Antibody substitutions at the surface of a mycobacterial ferredoxin

The starting design is an antibody Fv whose heavy chain (HC) and light chain (LC) loops sit against a ferredoxin from Mycobacterium sp. All structures and outcomes here are computed, so they forecast binding and do not measure it.

Target: MSTNTAEVSVDPEICMGSGTCIAVAPELFEIGEDGTARPRQPFVEAGQQLNMAVNRCPAGAIRSALAPSP

Starting design: VH: QVQLVQSGAELKKPGASVKLSCKASGYTFTDDLMSWVKQATGQGLEWIGEIVPLTGIAYYNEKFKGRATLTADKSTSTAYMELRSLRSEDSAVYFCARFDTKGRIYIWGTGTTVTVSS VL: DIQMTQSPSSLSASVGDRVTITCKASDHIFRELAWYQQKPGQAPRLLISGASTLQTGVPSRFSGSGTGKDYTLTISSLQPEDFATYYCQQYFRIISTFGGGTKVEIK

Predicted complex (target, then binder):
């Protein structure tokens, strides 16, 4: 399915201090090997869970942008 | 119009359980989060926990861990808080509060009074 | 968990006074802080979110400021209807916490 995908990145200081992105969207975010929060994949399905994580997390913690259609 | 309609007053004996409800309307229930807050008479606000209705996962203040359970029913847009092993110090008003992810603010219900007395 | 230390616990002031209430967080909360007003028998009323964003319908005499761990609510000219208890709340973490409250009494 050609999809609404979003490119996602995290601010490691804000995300680690807050923990909310992992709490709200554990399917999209993880604790990396270096102990910092990061997206499980750099492109994820845009949708309800991603929006909730972006908006529940502190301002600037998560950046997302819709990926161009192929 | 957004509303959080909470269930009616409860009178309980020590050792009993209570399950409070918070019926949401006027928004997509699974877009947002739901918190619960305790306020004993003449006391401050004490955060109990927050549930993510989309996933059913809940997070708790350590003080209430093991006694409080948060659930959400997506089909009825209703959040629940169950408190077990009630004691007299559990007598309080209990609020539900929606975290509106669009506005990044909490919107509060009207509260439910729970009285625990022998 | 992040503790919120709110001060003072109570104060008395006259109409027209400038009132300042503070909250100190035990760790950085990155301005993810709300201020509430509560009158007896009511749910808290949101005044300010994001440390400094005034909510619709809240008089401009209310303002919020701060960063890091230290946050302030100011009422520039106290009015009779401002007699209430005020609370701060951090929502930086999923486990939220409130300050202990400040009861504002009119002299």
């Amino acid at each position: 399915m050609s999809t609404n995908t979003a490119e996602v990145s995290v601010d490691p200081e804000i995300c680690m201090g807050s923990g909310t992105c992992i709490a709200v969207a554990p399917e999209l975010f993880e604790i990396g090997e270096d102990g910092t929060a990061r997206p499980r994949q750099p492109f994820v399905e845009a949708g309800q869970q991603l929006n909730m994580a972006v908006n529940r997390c502190p301002a600037g913690a998560i950046r997302s942008a819709l990926a161009p259609s192929p | 119009q957004v509303q959080l309609v909470q269930s009616g007053a409860e009178l309980k004996k020590p050792g009993a359980s209570v399950k409070l409800s918070c019926k949401a309307s006027g928004y997509t229930f699974t877009d947002d989060l739901m918190s619960w807050v305790k306020q004993a008479t003449g006391q401050g606000l004490e955060w109990i926990g927050e549930i993510v209705p989309l996933t059913g996962i809940a997070y708790y203040n350590e003080k209430f861990k093991g006694r409080a359970t948060l659930t959400a029913d997506k089909s009825t847009s209703t959040a629940y808080m169950e408190l077990r092993s009630l004691r007299s110090e559990d007598s309080a008003v209990y609020f539900c509060a929606r975290f509106d992810t669009k506005g990044r603010i909490y919107i509060w219900g009207t509260g439910t009074t729970v009285t625990v007395s022998s | 968990d992040i503790q919120m230390t709110q001060s003072p616990s109570s104060l008395s002031a006259s109409v027209g006074d400038r009132v300042t209430i503070t909250c100190k967080a035990s760790d950085h909360i990155f301005r993810e802080l709300a201020w509430y007003q509560q009158k007896p028998g009511q749910a808290p009323r949101l005044l300010i979110s994001g440390a400094s964003t005034l909510q619709t319908g809240v008089p401009s005499r209310f303002s919020g400021s701060g960063t890091g761990k230290d946050y302030t609510l100011t009422i520039s000219s106290l009015q009779p209807e401002d007699f209430a208890t005020y609370y701060c709340q951090q929502y930086f973490r999923i486990i939220s916490t409130f300050g202990g409250g400040t009861k504002v009494e009119i002299k």

Numbering is sequential along each chain, with no antibody scheme applied. Binder residues carry HC or LC, and residues without a prefix belong to the target.

The target's helical Arg56 lies between HC Leu33 and HC Phe99 and forms a salt bridge with HC Glu50. Nearby, HC Thr30 and HC Asp31 hydrogen-bond to Gln48, while CDR-H2 covers Ala23, Val24, Gln49 and Met52. HC Arg104 bonds to the backbone of Asn55 and Cys57. The light chain meets Glu13, Ile14, Gly17, Ser18, Ala23 and Pro58, and also bonds to Arg56. This is the first working design, the one against which substitutions are judged until something surpasses it.

What does HC L33R, in CDR-H1, do to the complex? The predicted effect is strongly negative. Leucine rests against Met52 and Arg56, whereas the arginine variant cannot be placed reliably on the target. A longer, positive side chain beside Arg56 probably brings both crowding and repulsion.

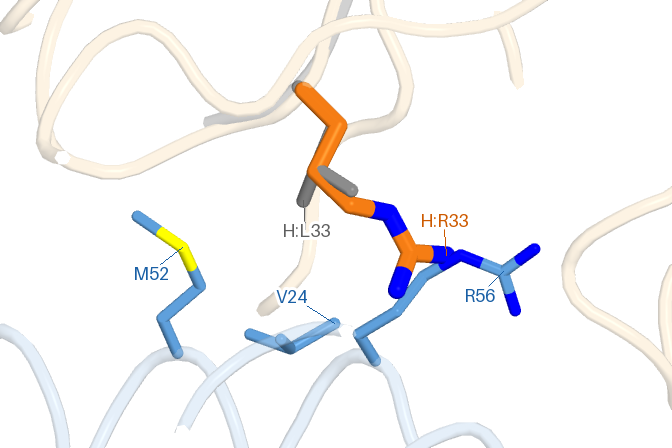
HC L33R overlaid on the earlier pose near Val24, Met52 and Arg56, with the old side chain gray, the new one orange and target residues blue. Each close-up shows one of several predicted models, with close polar atoms joined by dashes; the text follows the consensus of the predictions, so the two can differ.

How does HC E50W, in CDR-H2, fare? The prediction is essentially unchanged, and HC Glu50 stays. Tryptophan gives up the salt bridge to Arg56 and lies against Ala23 and Val24. HC Ile57 gains Pro26 and LC Ile94 gains Gly19 and Thr20, while HC Leu33 loses Met52. New packing seems to offset the lost charge pair.

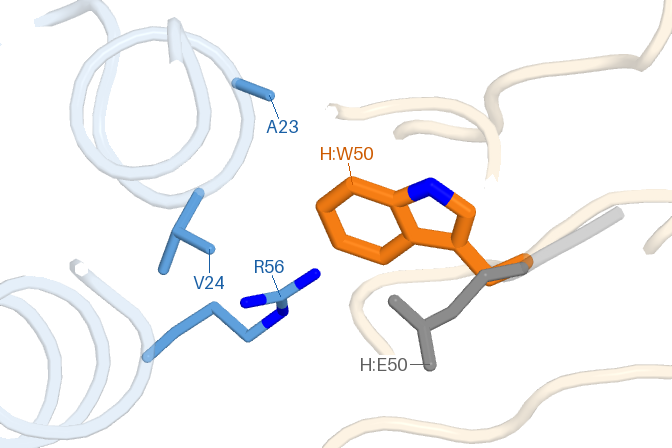
HC E50W with target Ala23, Val24 and Arg56.

What follows from LC E32V, in CDR-L1? The modelled interface is about as good as before, so the substitution is not adopted. Both side chains touch Pro58, and HC Arg104 merely trades a backbone bond to Cys57 for one to Val54. The proline ring apparently needs a neighbour's carbon atoms more than its charge.

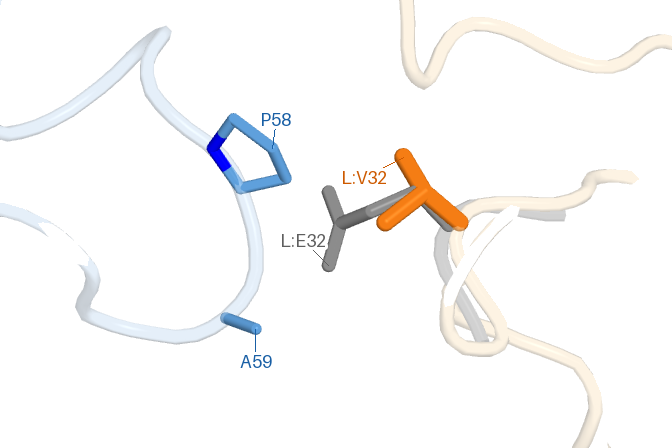
LC E32V with target Pro58 and Ala59.

What happens when HC D31S in CDR-H1 is paired with HC Y106N in CDR-H3? The modelled interface deteriorates sharply. HC Asp31 hydrogen-bonds to Gln48 and HC Tyr106 grazes Arg56, but with both shortened no dependable binding geometry emerges. Either the lost bond or the lost ring could be responsible.

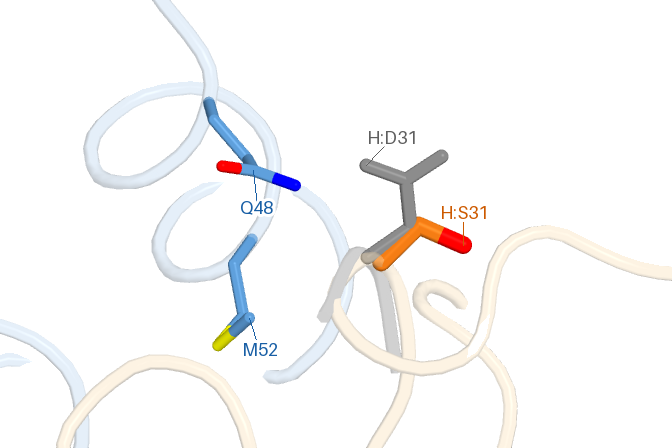
HC D31S overlaid on the earlier pose, with target Gln48 and Met52.

How does a design with HC L33Y and, in CDR-L3, LC I94V compare? The pair is expected to hurt badly. The original residues contact Met52 and Arg56 on the HC side and Ala23 on the LC side, and the variant's placement is uncertain. Tyrosine may be too bulky, or valine too short, and this design cannot separate the two.

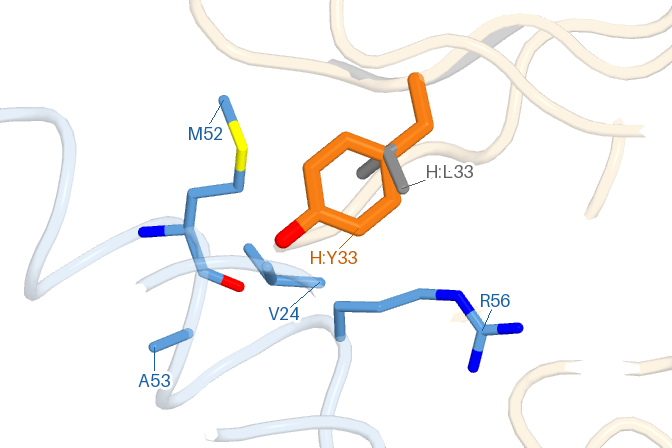
HC L33Y overlaid on the earlier pose, with target Val24, Met52, Ala53 and Arg56.

What is the effect of HC I57W, in CDR-H2? It is predicted to be strongly negative. Isoleucine only brushes Pro26, yet with tryptophan the Fv has no trustworthy position on the target. A light contact need not mean spare room, and the large indole may not fit beside this target loop.

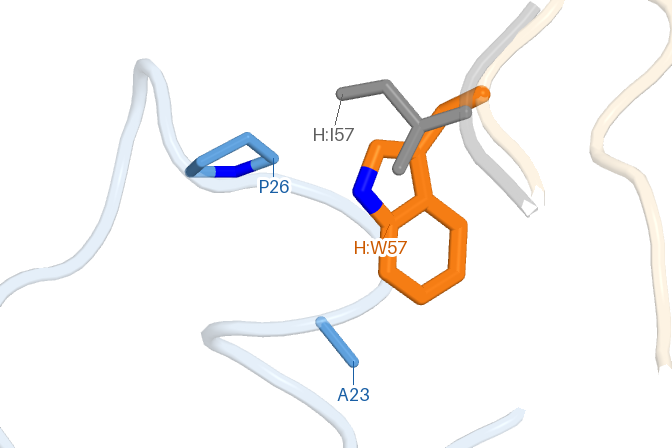
HC I57W overlaid on the earlier pose, with target Ala23 and Pro26.

What about HC L33K? The modelled interface again deteriorates greatly. Leucine's contacts with Met52 and Arg56 give way to an ill-defined complex. Lysine and arginine are both long and positive, and the tyrosine tried alongside another substitution is bulky, so all three results fit a site that prefers a compact hydrophobic residue.

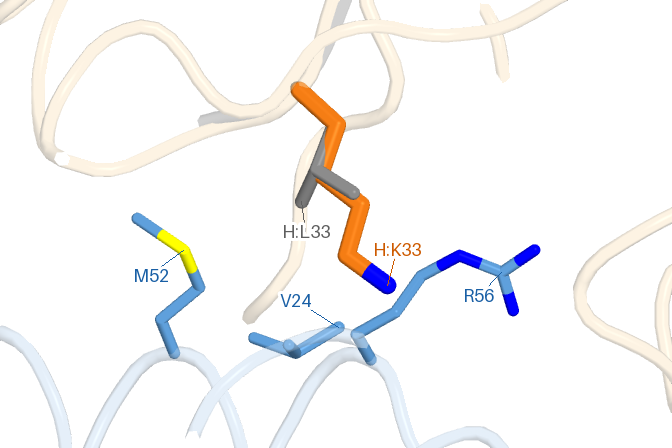
HC L33K overlaid on the earlier pose, with target Val24, Met52 and Arg56.

Where does HC G103E, in CDR-H3, leave the design? The predicted effect is neutral, and the working design keeps glycine. Neither residue makes a lasting contact with the target, which probably explains why an added side chain and charge count for so little.

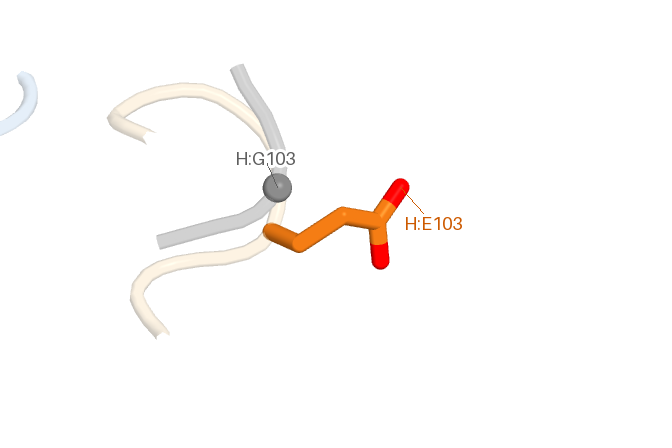
HC G103E, with no target residue close enough to be drawn.

How does LC I94R perform? It is expected to hurt severely. Isoleucine sits against Ala23, while the arginine variant yields no credible arrangement. The small helical alanine offers a nonpolar surface and nothing to balance a charge, and nearby Arg56 may repel the newcomer.

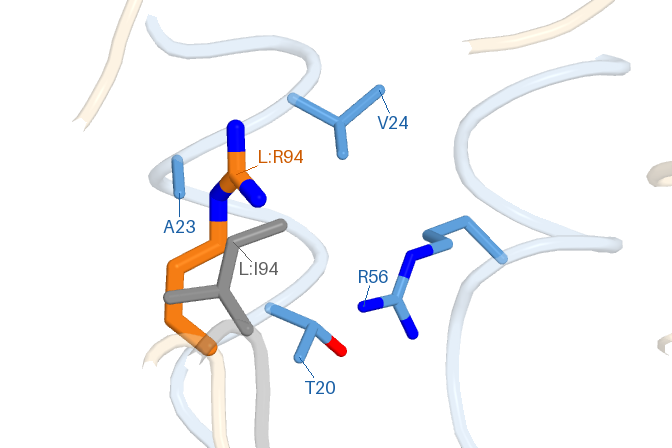
LC I94R with target Thr20, Ala23, Val24 and Arg56.

What comes of HC Y59W in CDR-H2 together with LC S96A in CDR-L3? The modelled interface improves, and this becomes the working design. Tyrosine touches Ala23 and bonds to its backbone, whereas tryptophan drops that bond and spreads over both Ala23 and Val24. LC position 96 has no persistent target contact as either residue.

Elsewhere, HC Ile57 settles against Pro26, and LC Ile94 gains Thr20 and a main-chain bond with Ser18. LC Phe30 leaves Ile14, and LC Tyr91 and LC Arg93 lose their backbone bonds to Arg56. Broader cover of a hydrophobic patch is a plausible cause of the gain, but the alanine could contribute indirectly, so the credit belongs to the pair.

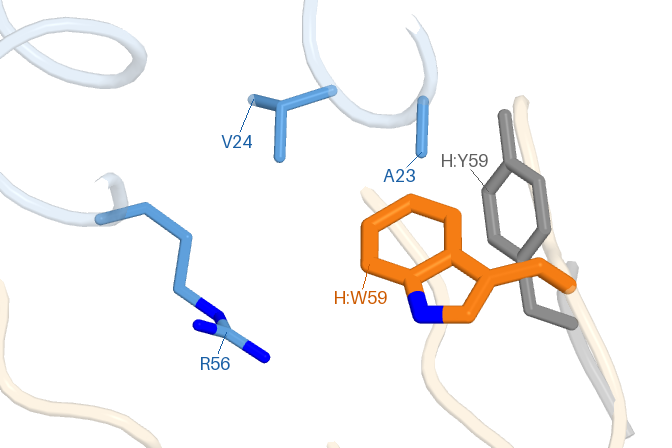
HC Y59W with target Ala23, Val24 and Arg56.

On this new background, what do HC F99E in CDR-H3 and LC E32Y do? Their predicted effect is heavily negative. HC Phe99 lies along Arg56 and LC Glu32 against Pro58, and the altered Fv has no well-supported pose. Glutamate might look like a good partner for arginine, but it removes a ring that can shelter that side chain. Tyrosine may also crowd Pro58, where the smaller valine is tolerated, so the cause stays open.

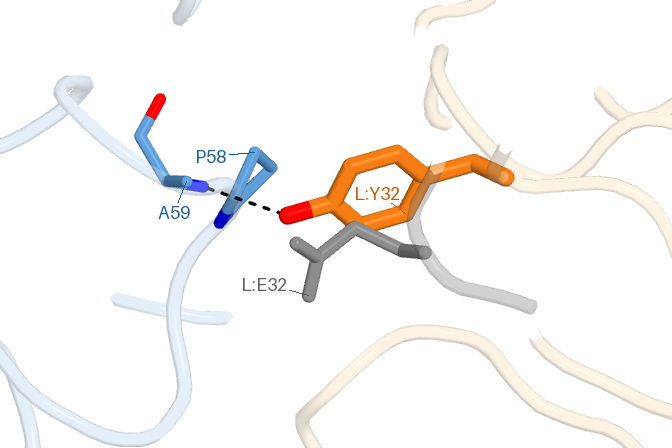
LC E32Y with target Pro58 and Ala59.

What does HC T101V, in CDR-H3, bring? The modelled interface deteriorates markedly. Threonine and valine both touch Asn55, and the only contact lost is that of LC Ile94 with Thr20. This hardly explains so large a drop. The two residues have nearly the same shape, so the hydroxyl may matter beside the polar asparagine or in shaping the loop.

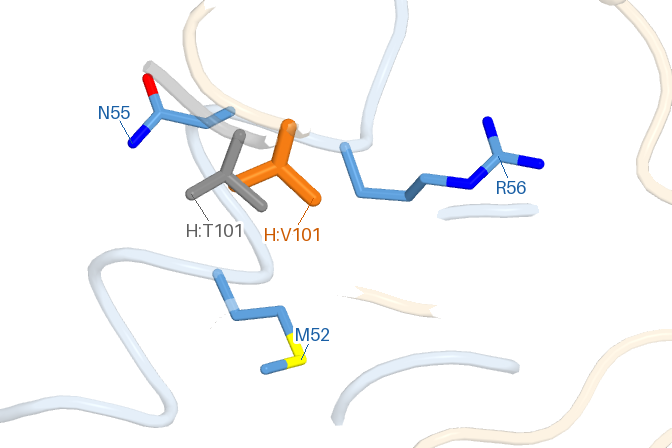
HC T101V with target Met52, Asn55 and Arg56.

How does the design respond to LC R93G, in CDR-L3? The substitution is expected to help and joins the working design. Arginine bonds to the Gly17 backbone and leans on Ser18, while glycine only skims Ser18, Thr20 and Arg56. The gain despite those losses suggests that a more flexible, less crowded loop fits this helical stretch better.

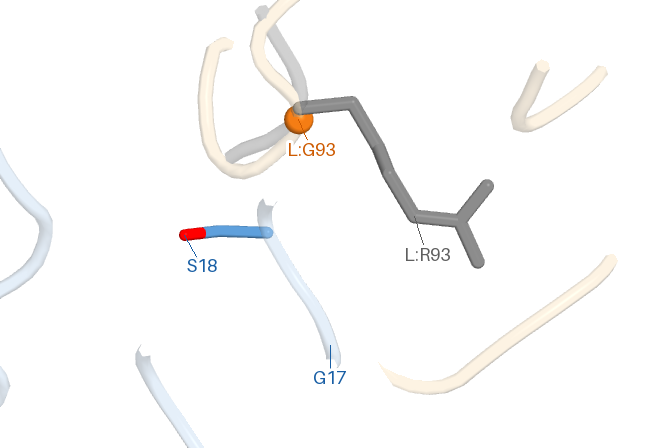
LC R93G with target Gly17 and Ser18.

From there, what does LC G93I do? The predicted effect is negative, and large. Isoleucine presses on Ser18 and LC Phe92 gains a backbone bond to that residue, but HC Arg104 loses a bond to the Arg56 backbone. Glycine outperforms both arginine and isoleucine, which points to a need for space or backbone freedom that a branched side chain would restrict.

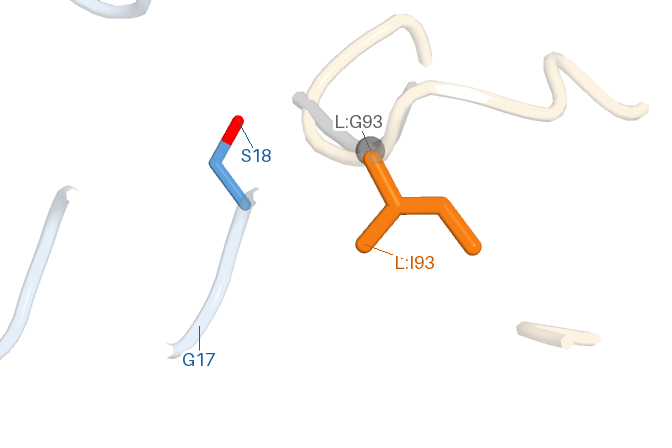
LC G93I with target Gly17 and Ser18.

What is the result of LC F30R, in CDR-L1? The predicted effect is positive, and the working design takes it on. Phenylalanine no longer has a stable target contact on this background, while arginine reaches Ile14. Its long carbon chain can lie against isoleucine with the charged tip in water. Nearby Glu13 may add attraction, although no salt bridge appears.

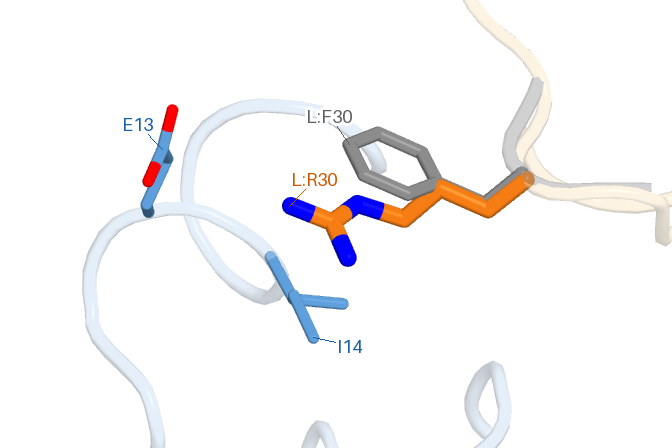
LC F30R with target Glu13 and Ile14.

How does HC L54H, in CDR-H2, compare with the working design? It is expected to hurt, so leucine stays. Both residues contact Gln48 and Gln49, and the only loss is between LC Ile94 and Gly19. The contacts say little about why, though leucine may fit the glutamines' carbon chains better than a flat, polar ring does.

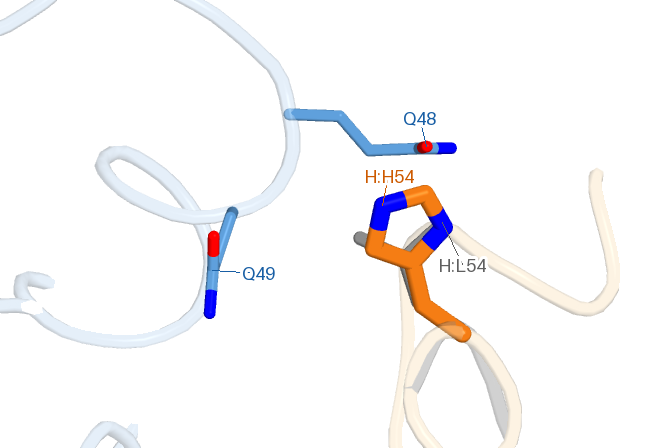
HC L54H with target Gln48 and Gln49.

What do HC F99L and HC Y106R do together? The modelled interface deteriorates steeply. The phenylalanine flanks Arg56 and the tyrosine just reaches it, and without them the complex cannot be modelled with confidence. The pair removes aromatic surface and adds positive charge near Arg56, and either could be the trouble.

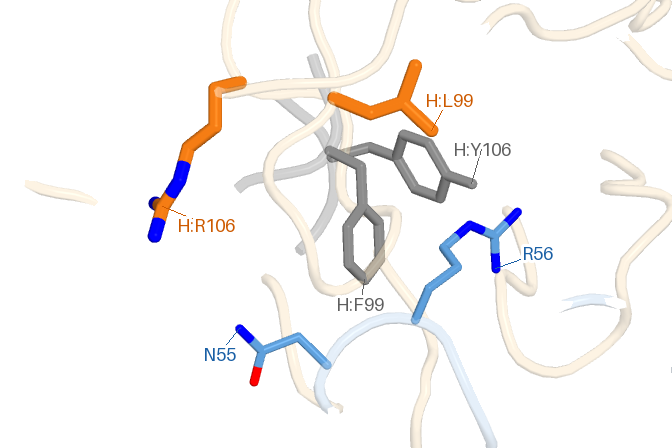
HC F99L and HC Y106R with target Asn55 and Arg56.

What does HC L33R do in the present working design? Its predicted effect is strongly negative here too. Leucine still contacts Met52 and Arg56, and arginine again leaves the binding mode unresolved. The substitutions adopted elsewhere do not appear to relax this site's preference.

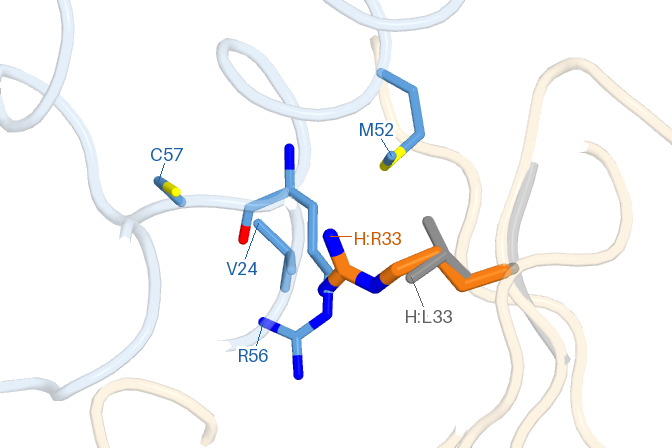
HC L33R overlaid on the earlier pose, with target Val24, Met52, Arg56 and Cys57.

The best design overall carries HC Y59W, LC S96A, LC R93G and LC F30R. Its predicted binding is far better than that of the starting design, and its interface is modelled with confidence.

Final design: VH: QVQLVQSGAELKKPGASVKLSCKASGYTFTDDLMSWVKQATGQGLEWIGEIVPLTGIAWYNEKFKGRATLTADKSTSTAYMELRSLRSEDSAVYFCARFDTKGRIYIWGTGTTVTVSS VL: DIQMTQSPSSLSASVGDRVTITCKASDHIRRELAWYQQKPGQAPRLLISGASTLQTGVPSRFSGSGTGKDYTLTISSLQPEDFATYYCQQYFGIIATFGGGTKVEIK

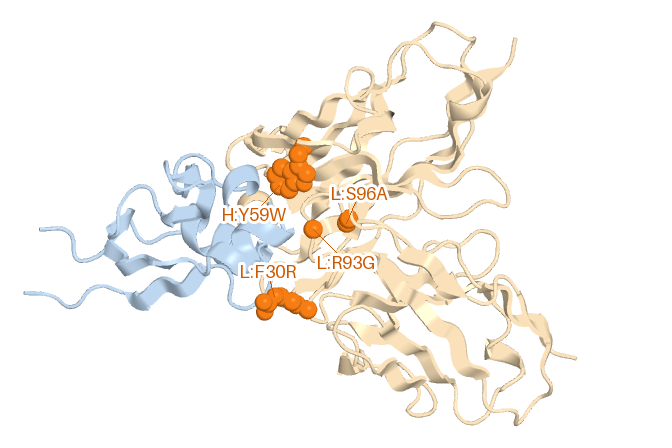
The final complex, with the target pale blue, the binder pale orange and side chains that differ from the start as orange spheres.

The predictions favor a binder that surrounds Arg56 with compact, hydrophobic HC Leu33 and aromatic HC Phe99, although the latter is only ever replaced in pairs. HC Glu50 supplies a salt bridge, for which tryptophan packing is an even trade. Along the same helix, the favored design keeps hydrogen-bonding HC Thr30 and HC Asp31 at Gln48, aliphatic HC Leu54 at the glutamines and small, polar HC Thr101 at Asn55, with HC Arg104 bonding to the target backbone.

Around Ala23, Val24 and Pro26, the predictions favor nonpolar cover from HC Trp59 (adopted with LC Ala96), HC Ile57 and LC Ile94. LC Phe92 spans Ile14, Gly17, Ser18 and Pro58, with glycine preferred next to it at LC 93 and a long arginine at LC 30 reaching Ile14. LC 32 accepts glutamate or valine against Pro58. The predictions disfavor positive charge at HC 33 or LC 94, added bulk at HC 57 or LC 93, histidine at HC 54 and valine at HC 101, as well as the paired substitutions that strip aromatic rings from around Arg56.